A binder for this face of the EfeO-type cupredoxin-like domain-containing protein from Actinomycetes must satisfy a chemically mixed surface. Glutamates lie among arginines and a lysine, while tyrosines, a methionine and exposed glycine backbone fill out the strands and loops. Covering such a site displaces water from polar groups, a cost that new contacts have to repay.

Target sequence: MTLRMSQPMAAALLAAGALAALTGCAEKSQSGDSKSGAIAVEATDDACKLSRTSAKAGPIAFKVSNQGSKITEFYLYGPDRKVVSEVEGIGPGTSRTMSVKVSEPGAYATACKPGMVGDGIRGKFTVTAKQHG

The binder is a nanobody of 121 residues, with this starting sequence: QVQLVESGGGLVQPGGSLRLSCAASGFTISSYSMTWVRQAPGKGPEWIATIHKDGDTHYADSTKGRFTISRDNAKNTLYLQMTSLKPEDTALYYCARRMRGSLPEDSGLYRGPGTQVTVSS

Co-folded model of the target and the binder:
């Protein structure tokens, strides 16, 4: 079906041209965007949702909000699977910020551990090289 | 080796007060977030309060305003001051610290045997 080709590129060009000048290309600046601050972590008893799953090397902050019914904790694991940083003892309806300086790019992992037991609810987290400049 | 030993529980009338203690050995309590948990008969564990490494504290809604978590770093001891006790506060109270190894599969809790609090007229 070719319905996706029926949209004229001319409409996209006009909108993109005008709006691009206003936005300052937010999509490129969101990786490691210092204005957005901490990565939000929405922790529940069965989920661990991050607002971003990547960041540039350097200072990274995670604001962990416990929206579940169990006490929880949050971990960042390095490419070697070792704990890089953690916050624990986060009771239901409360939040804590985990601040960490990460110097090495690589494949990291996150985990929320509702009930403070088990392997937790894991996710991939990518740390990219610092911006050139 | 990590050990936690709770004390200070007992029988108290409604409206009364108790101070629970948790003596820690094998680690420095100010290097960890420390937590009080209670478990009433037939119920699952209920988080009560946490004191974080930086001294920040948080409380469960059910006990907020009545219970105070604190620590004495020189005695390596955690406390729970309980006031305005209700029959619903009847439970086994224990302190807990997360097991923290360097690997993801290092999980679990260090906890003590607990101390019984019974609020009854």
């Amino acid at each position: 079906m070719t319905l996706r080709m029926s949209q004229p590129m001319a409409a996209a060009l006009l909108a993109a041209g005008a709006l691009a000048a206003l936005t300052g290309c937010a999509e490129k600046s969101q990786s490691g965007d210092s204005k957005s601050g901490a990565i939000a972590v929405e922790a529940t008893d069965d989920a661990c949702k991050l607002s971003r799953t990547s960041a540039k090397a350097g200072p990274i902050a995670f604001k962990v909000s416990n929206q579940g019914s169990k006490i929880t904790e949050f971990y960042l694991y390095g490419p070697d699977r070792k704990v890089v940083s953690e916050v624990e003892g986060i009771g239901p309806g409360t939040s804590r910020t985990m601040s960490v300086k990460v110097s090495e790019p690589g494949a990291y992992a996150t985990a929320c551990k509702p009930g403070m037991v088990g392997d937790g609810i894991r996710g991939k987290f990518t740390v990219t090289a610092k911006q050139h400049g | 080796q990590v050990q936690l030993v709770e004390s200070g529980g007992g029988l108290v009338q409604p409206g009364g007060s108790l101070r629970l203690s948790c003596a820690a050995s094998g680690f420095t309590i100010s290097s960890y977030s420390m937590t009080w948990v209670r478990q009433a008969p037939g119920k699952g564990p209920e988080w009560i309060a946490t004191i974080h490494k930086d001294g920040d504290t948080h409380y469960a809604d059910s006990t907020k305003g009545r219970f105070t978590i604190s620590r004495d770093n020189a005695k390596n001891t955690l406390y729970l001051q309980m006031t305005s006790l209700k029959p619903e506060d009847t439970a086994l109270y224990y302190c807990a610290r997360r097991m923290r190894g360097s690997l993801p599969e290092d999980s679990g809790l260090y906890r003590g045997p607990g101390t019984q609090v019974t609020v009854s007229s």

Numbering runs sequentially along each chain and follows no antibody scheme. Every structure and every effect on binding described here is predicted by computation, not measured.

At the start, the nanobody meets the target through part of its framework and its three binding loops, CDR1, CDR2 and CDR3. Each trial mutates the template, meaning the best design so far, and is compared with it.

Problem: How does the starting design respond to His52→Tyr in CDR2 together with Glu105→Arg in CDR3?

Solution: It ranks about the same, and the template stays. Tyr52 keeps the histidine's contact with target Arg96 and adds packing and a backbone hydrogen bond at target Gly89. Reversing the charge at 105 removes a salt bridge to target Arg81, and the backbone hydrogen bonds of binder Ser33 and Ser102 also go. Gains and losses may cancel.

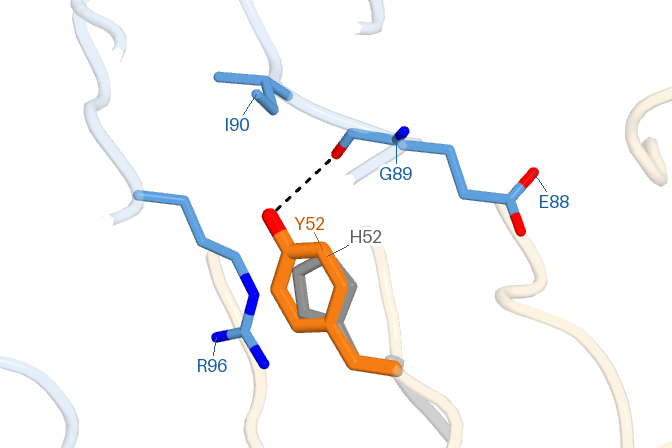
His52→Tyr near target Gly89 and Arg96, with the old binder laid onto the new pose; the old side chain is gray, the new one orange and target residues blue. In every panel, a dashed line is a polar contact in that particular model; a bond that most other predictions lack is treated as absent in the text.

Problem: What follows from Ser33→Ile in CDR1 with Leu109→Val in CDR3?

Solution: The pair is predicted to impair binding and is dropped. In the template, Ser33 rests against target Glu88 and Leu109 against target Met116. The variant cannot be placed reliably on the target, so its contacts offer no explanation, and neither mutation can be blamed alone.

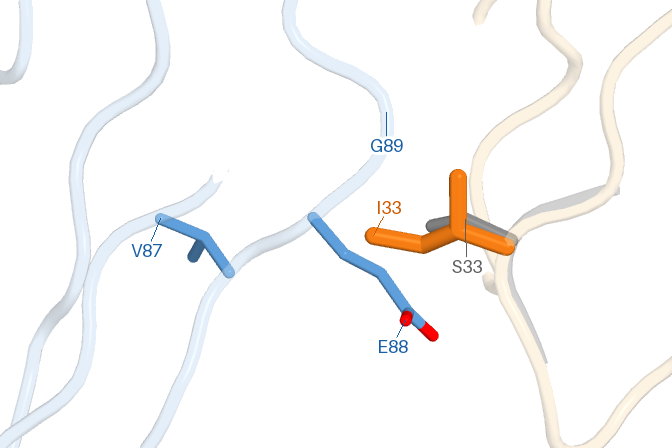
Ser33→Ile near target Val87, Glu88 and Gly89, with the variant laid onto the earlier pose.

Problem: What does His58→Asp do in CDR2?

Solution: Predicted affinity is higher, and Asp58 enters the template. Both side chains lie against target Thr94, so the contacts do not explain the gain. One possibility is that extra negative charge suits the neighborhood of target Arg96, which already pairs with binder Asp54 and Asp56.

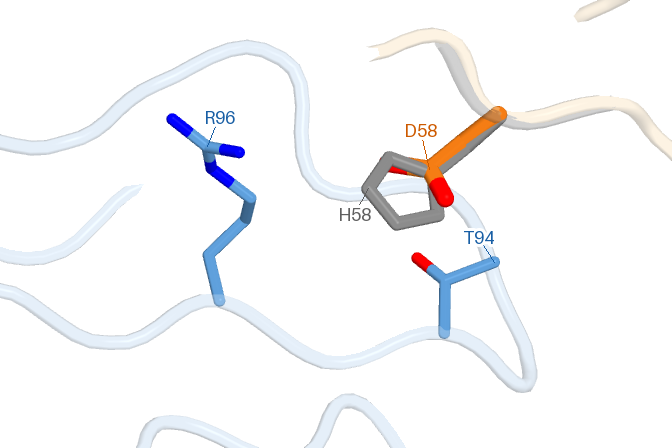
His58→Asp beside target Thr94 and Arg96, with the old binder laid onto the new pose.

Problem: How does Thr50→Asn, also in CDR2, fare?

Solution: It ranks worse, so threonine stays. Thr50 hydrogen bonds to the backbone of target Gly89, whereas Asn50 touches target Ile71 and Gly89 without that bond. Binder His52 picks up a bond to Gly89, but CDR3 loses contacts with target Lys113 and Met116. The longer side chain may disturb how the whole nanobody sits.

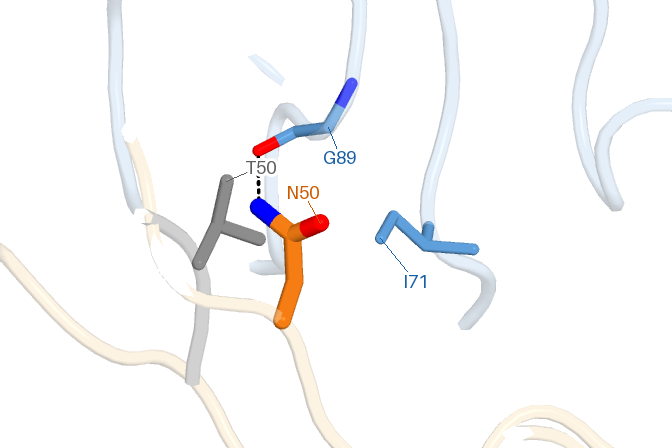
Thr50→Asn beside target Ile71 and Gly89.

Problem: What happens when CDR3 receives Ser102→Tyr and Glu105→Lys?

Solution: Predicted affinity hardly moves, and neither is kept. Ser102 only grazes the target, while Tyr102 leans on target Lys82 and makes a backbone hydrogen bond with Val83. Lys105 gives up the salt bridge to target Arg81 and scarcely reaches Asp119. That bridge again seems dispensable, although the accompanying mutation could be compensating.

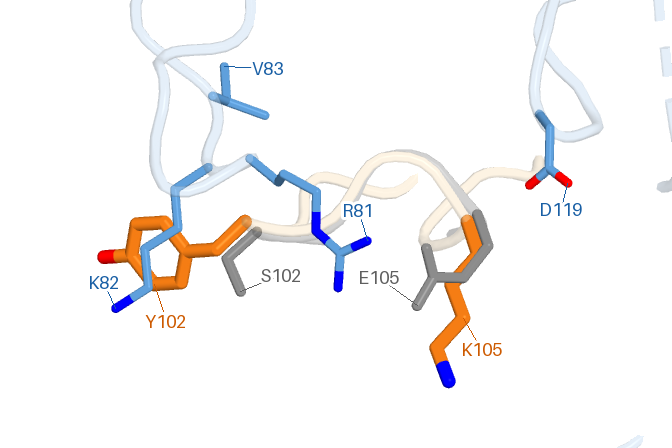
Ser102→Tyr and Glu105→Lys with target Arg81, Lys82, Val83 and Asp119.

Problem: How does Ser33→Ile fare when paired with Leu109→Thr?

Solution: The pair is expected neither to help nor to hurt, and the template stands. Ile33 touches target Glu88 as serine does. The smaller, more polar Thr109 loses target Met116, and hydrogen bonding to target Lys113 passes from binder Pro104 and Asp106 to Ser107. Isoleucine can evidently fit at 33, at least in this background.

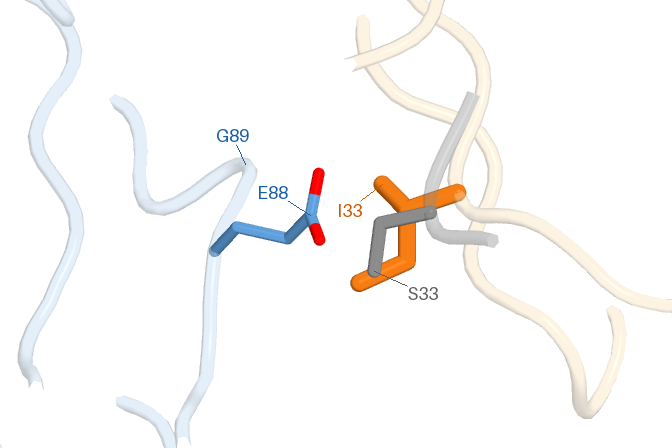
Ser33→Ile beside target Glu88 and Gly89.

Problem: What is the effect of Thr50→His in CDR2?

Solution: Predicted affinity is far lower, and the mutation is discarded. No dependable binding arrangement emerges, so the new contacts are unknown. Taken with the asparagine result, this suggests that the space against target Gly89 suits a compact side chain whose hydroxyl can reach the backbone.

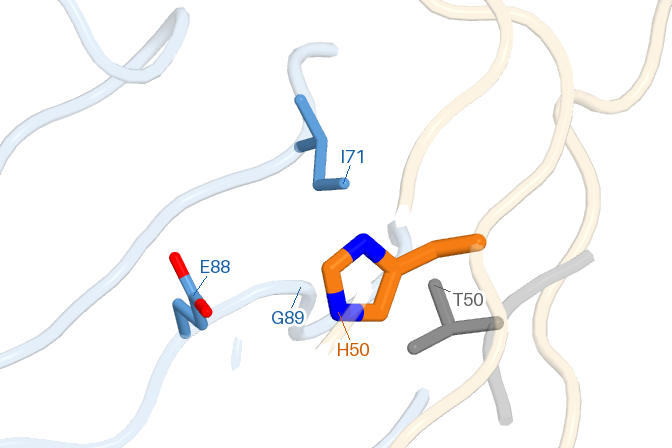
Thr50→His with target Ile71, Glu88 and Gly89.

Problem: Where does Pro104→Gln in CDR3 rank?

Solution: It comes out about level with the template, which keeps proline. Pro104 nestles against target Tyr77, Arg81 and Arg122, while Gln104 finds no lasting partner. Binder Leu103 takes over at Tyr77 and Arg81, which may offset that loss and the broken salt bridge of binder Glu105.

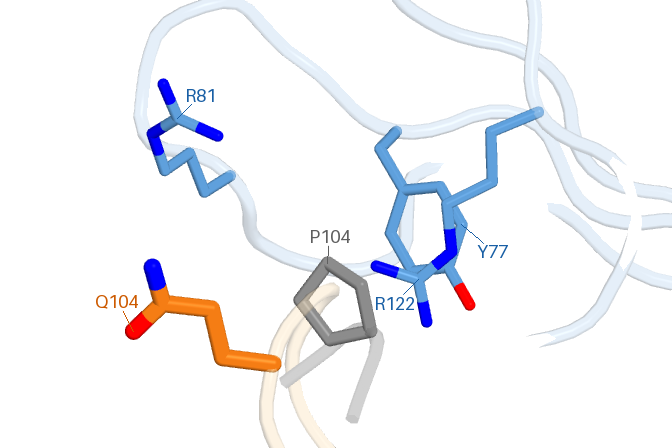
Pro104→Gln with target Tyr77, Arg81 and Arg122.

Problem: What comes of Ser33→Arg in CDR1?

Solution: It is expected to hurt greatly, and Ser33 remains. Serine sits against target Glu88, so a positive charge might look attractive, yet the variant yields no trustworthy model of the complex. Arginine may simply be too long for the space, though there are no contacts to confirm this.

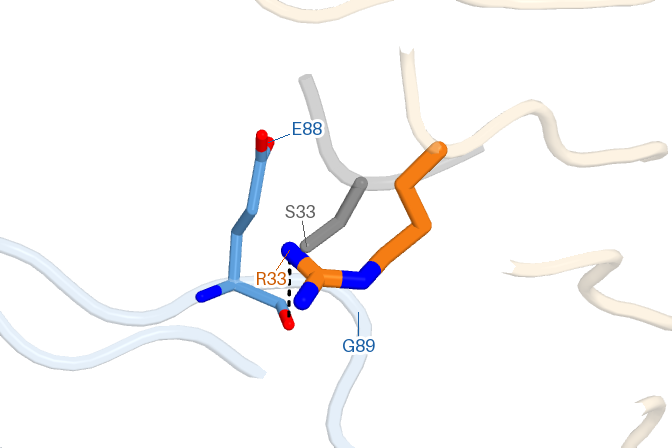
Ser33→Arg near target Glu88 and Gly89.

Problem: How does Arg98→Phe in CDR3 affect the design?

Solution: It is predicted to improve binding and is carried forward. In the template, Arg98 hydrogen bonds to target Tyr75 and touches Glu88. Phe98 gives up that bond but spreads across target Ile71, Glu73, Glu88, Gly89 and Met116. Despite the acidic surroundings, a flat ring probably fits well over the nonpolar residues and the carbon stems of the glutamates.

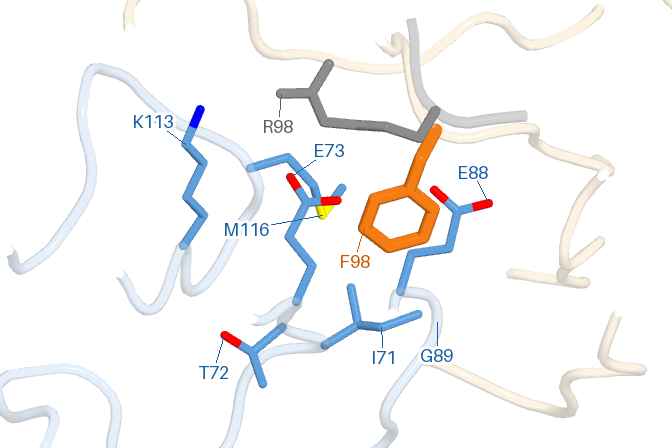
Arg98→Phe among target Ile71, Glu73, Glu88, Gly89 and Met116.

Problem: What does Leu109→Phe do in CDR3?

Solution: Predicted binding is essentially unchanged, so leucine stays. Either side chain contacts target Met116, and the larger ring finds no further partner, while binder Arg100 loses some packing against target Glu86. Extra bulk here appears to offer little.

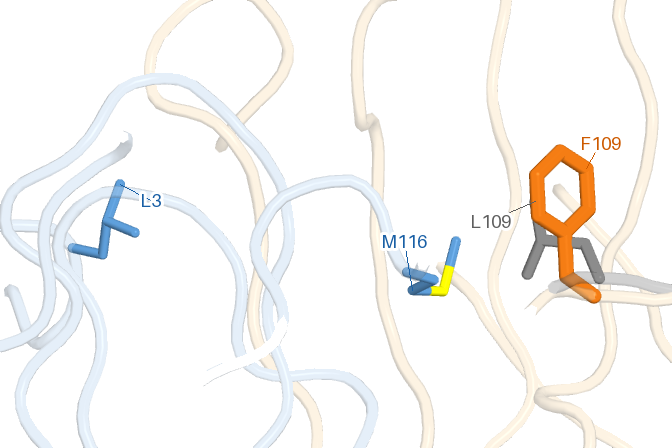
Leu109→Phe with target Leu3 and Met116.

Problem: How do Arg100→Lys and Gly108→Phe fare together in CDR3?

Solution: The variant ranks far worse and is set aside. Arg100 forms salt bridges with target Glu86 and Glu88, but lysine retains only Glu86. The backbone hydrogen bond from Gly108 to target Met116 disappears, and Phe108 makes no stable contact in return. Arginine's broad charged group and glycine's flexibility could both matter, but this trial cannot separate them.

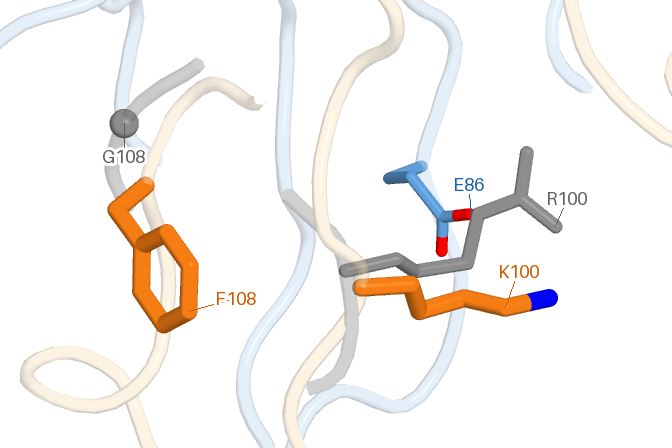
Arg100→Lys and Gly108→Phe with target Glu86, the old binder laid onto the new pose.

Problem: What results from Phe98→Gln with Pro104→Tyr in CDR3?

Solution: Predicted affinity is higher, and both join the template. Gln98 covers less of the target than the ring, keeping Glu73 and Glu88 and hydrogen bonding to Tyr75. Tyr104 lies against target Arg81 and Arg122. The pose shifts, with binder Leu103 engaging target Tyr77 and Arg81 while binder Ser102, Glu105 and Asp106 lose polar contacts. The gain may come from either mutation or from their joint rearrangement of the loop.

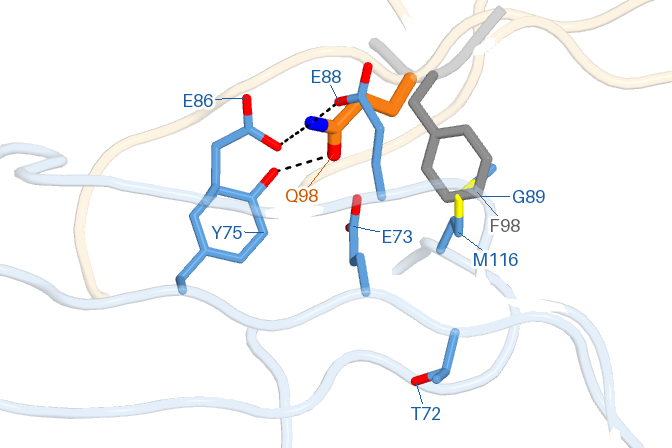
Phe98→Gln among target Glu73, Tyr75, Glu88 and Met116.

Problem: How does this template respond to Gln98→Phe with Leu109→Ala?

Solution: The pair is expected to help, and the variant becomes the template. Phe98 trades the hydrogen bond to target Tyr75 for renewed contact with Ile71, Gly89 and Met116, and the backbone of binder Met99 now bonds to Tyr75 instead. Even the small Ala109 still reaches target Met116. Broader packing at 98 is a plausible cause, but alanine's share is not isolated.

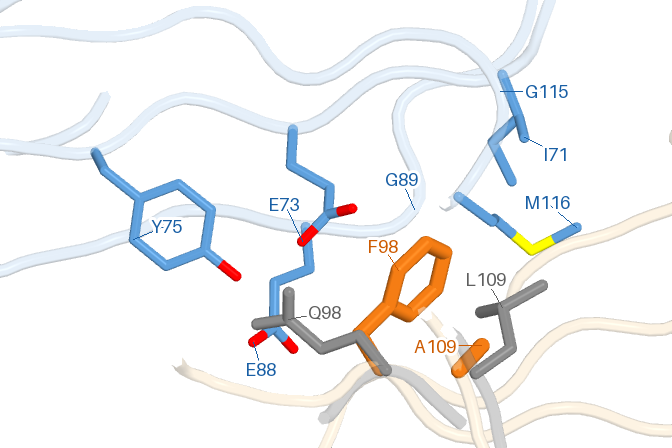
Gln98→Phe and Leu109→Ala with target Ile71, Glu73, Tyr75, Glu88 and Met116.

Problem: What is the outcome of Arg100→Ile with Tyr104→Asn in CDR3?

Solution: The ranking is about the same, and neither is adopted. Ile100 still rests on target Tyr75 and Glu86 but cannot form arginine's salt bridges, and Asn104 lets go of target Arg81 and Arg122. Binder Ser33 regains a hydrogen bond to target Glu88, yet the contacts do not readily explain why the losses cost so little. This cautions against blaming the earlier Lys100 result on a missing salt bridge alone.

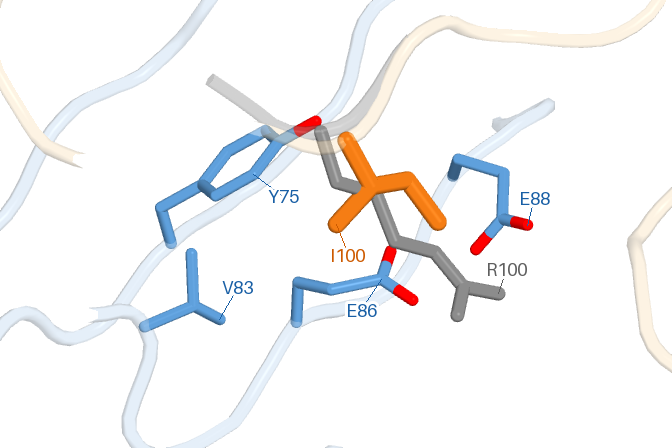
Arg100→Ile with target Tyr75, Val83, Glu86 and Glu88.

Problem: What do the adjacent CDR3 mutations Leu103→Ile and Tyr104→Trp do?

Solution: They are predicted to impair binding, so the template is unchanged. Ile103 keeps most of leucine's contacts and adds a backbone hydrogen bond to target Arg122, but loses target Ala109. Trp104 touches target Arg81 without reaching Arg122. Altered branching or a larger ring may spoil the fit, and either could be responsible.

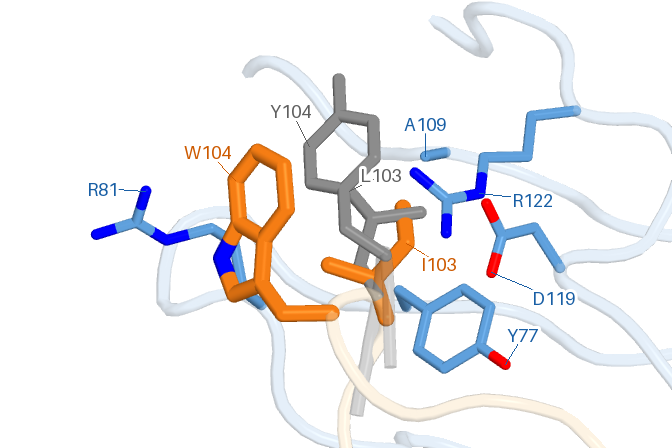
Leu103→Ile and Tyr104→Trp with target Tyr77, Arg81, Ala109 and Arg122.

The best design overall carries His58→Asp, Arg98→Phe, Pro104→Tyr and Leu109→Ala, and its predicted affinity is far higher than that of the start. Its sequence is: QVQLVESGGGLVQPGGSLRLSCAASGFTISSYSMTWVRQAPGKGPEWIATIHKDGDTDYADSTKGRFTISRDNAKNTLYLQMTSLKPEDTALYYCARFMRGSLYEDSGAYRGPGTQVTVSS

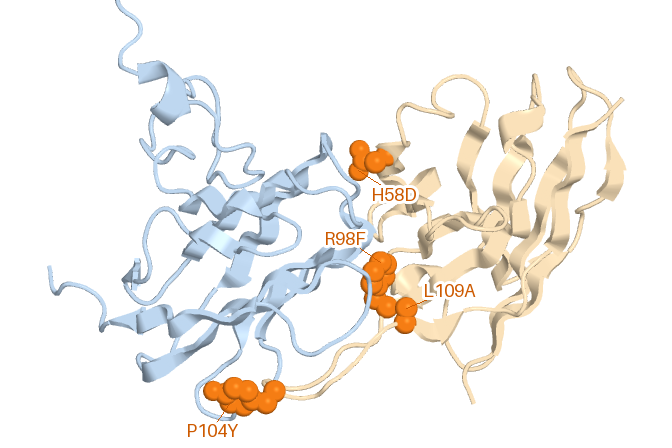
The whole final complex, with the target pale blue, the binder pale orange and side chains that differ from the start as orange spheres.

The predictions favor a binder that combines close packing with hydrogen bonds to the target's backbone. In CDR2, that means a compact threonine at 50 against target Gly89 and an aspartate at 58 beside target Thr94. The modelled interface also uses binder Asp54 and Asp56 at target Arg96, and binder Trp47 at target Ile71, Gly91 and Pro92, though no trial tests these.

In CDR3, the favored design places phenylalanine at 98 across the patch around target Ile71 and Met116, with Leu103 and Tyr104 against target Arg81 and Arg122. It keeps Gly108 and Arg100, although the charge at 100 appears negotiable. Position 109 can be as small as alanine, and the salt bridge from 105 seems optional.

The predictions argue against asparagine or histidine at 50 and arginine at 33. They also disfavor Lys100 with Phe108, Ile103 with Trp104, and Ile33 with Val109, each tested only as a pair. On this surface, a nearby opposite charge seems a less reliable guide to a side chain than how well its shape fits.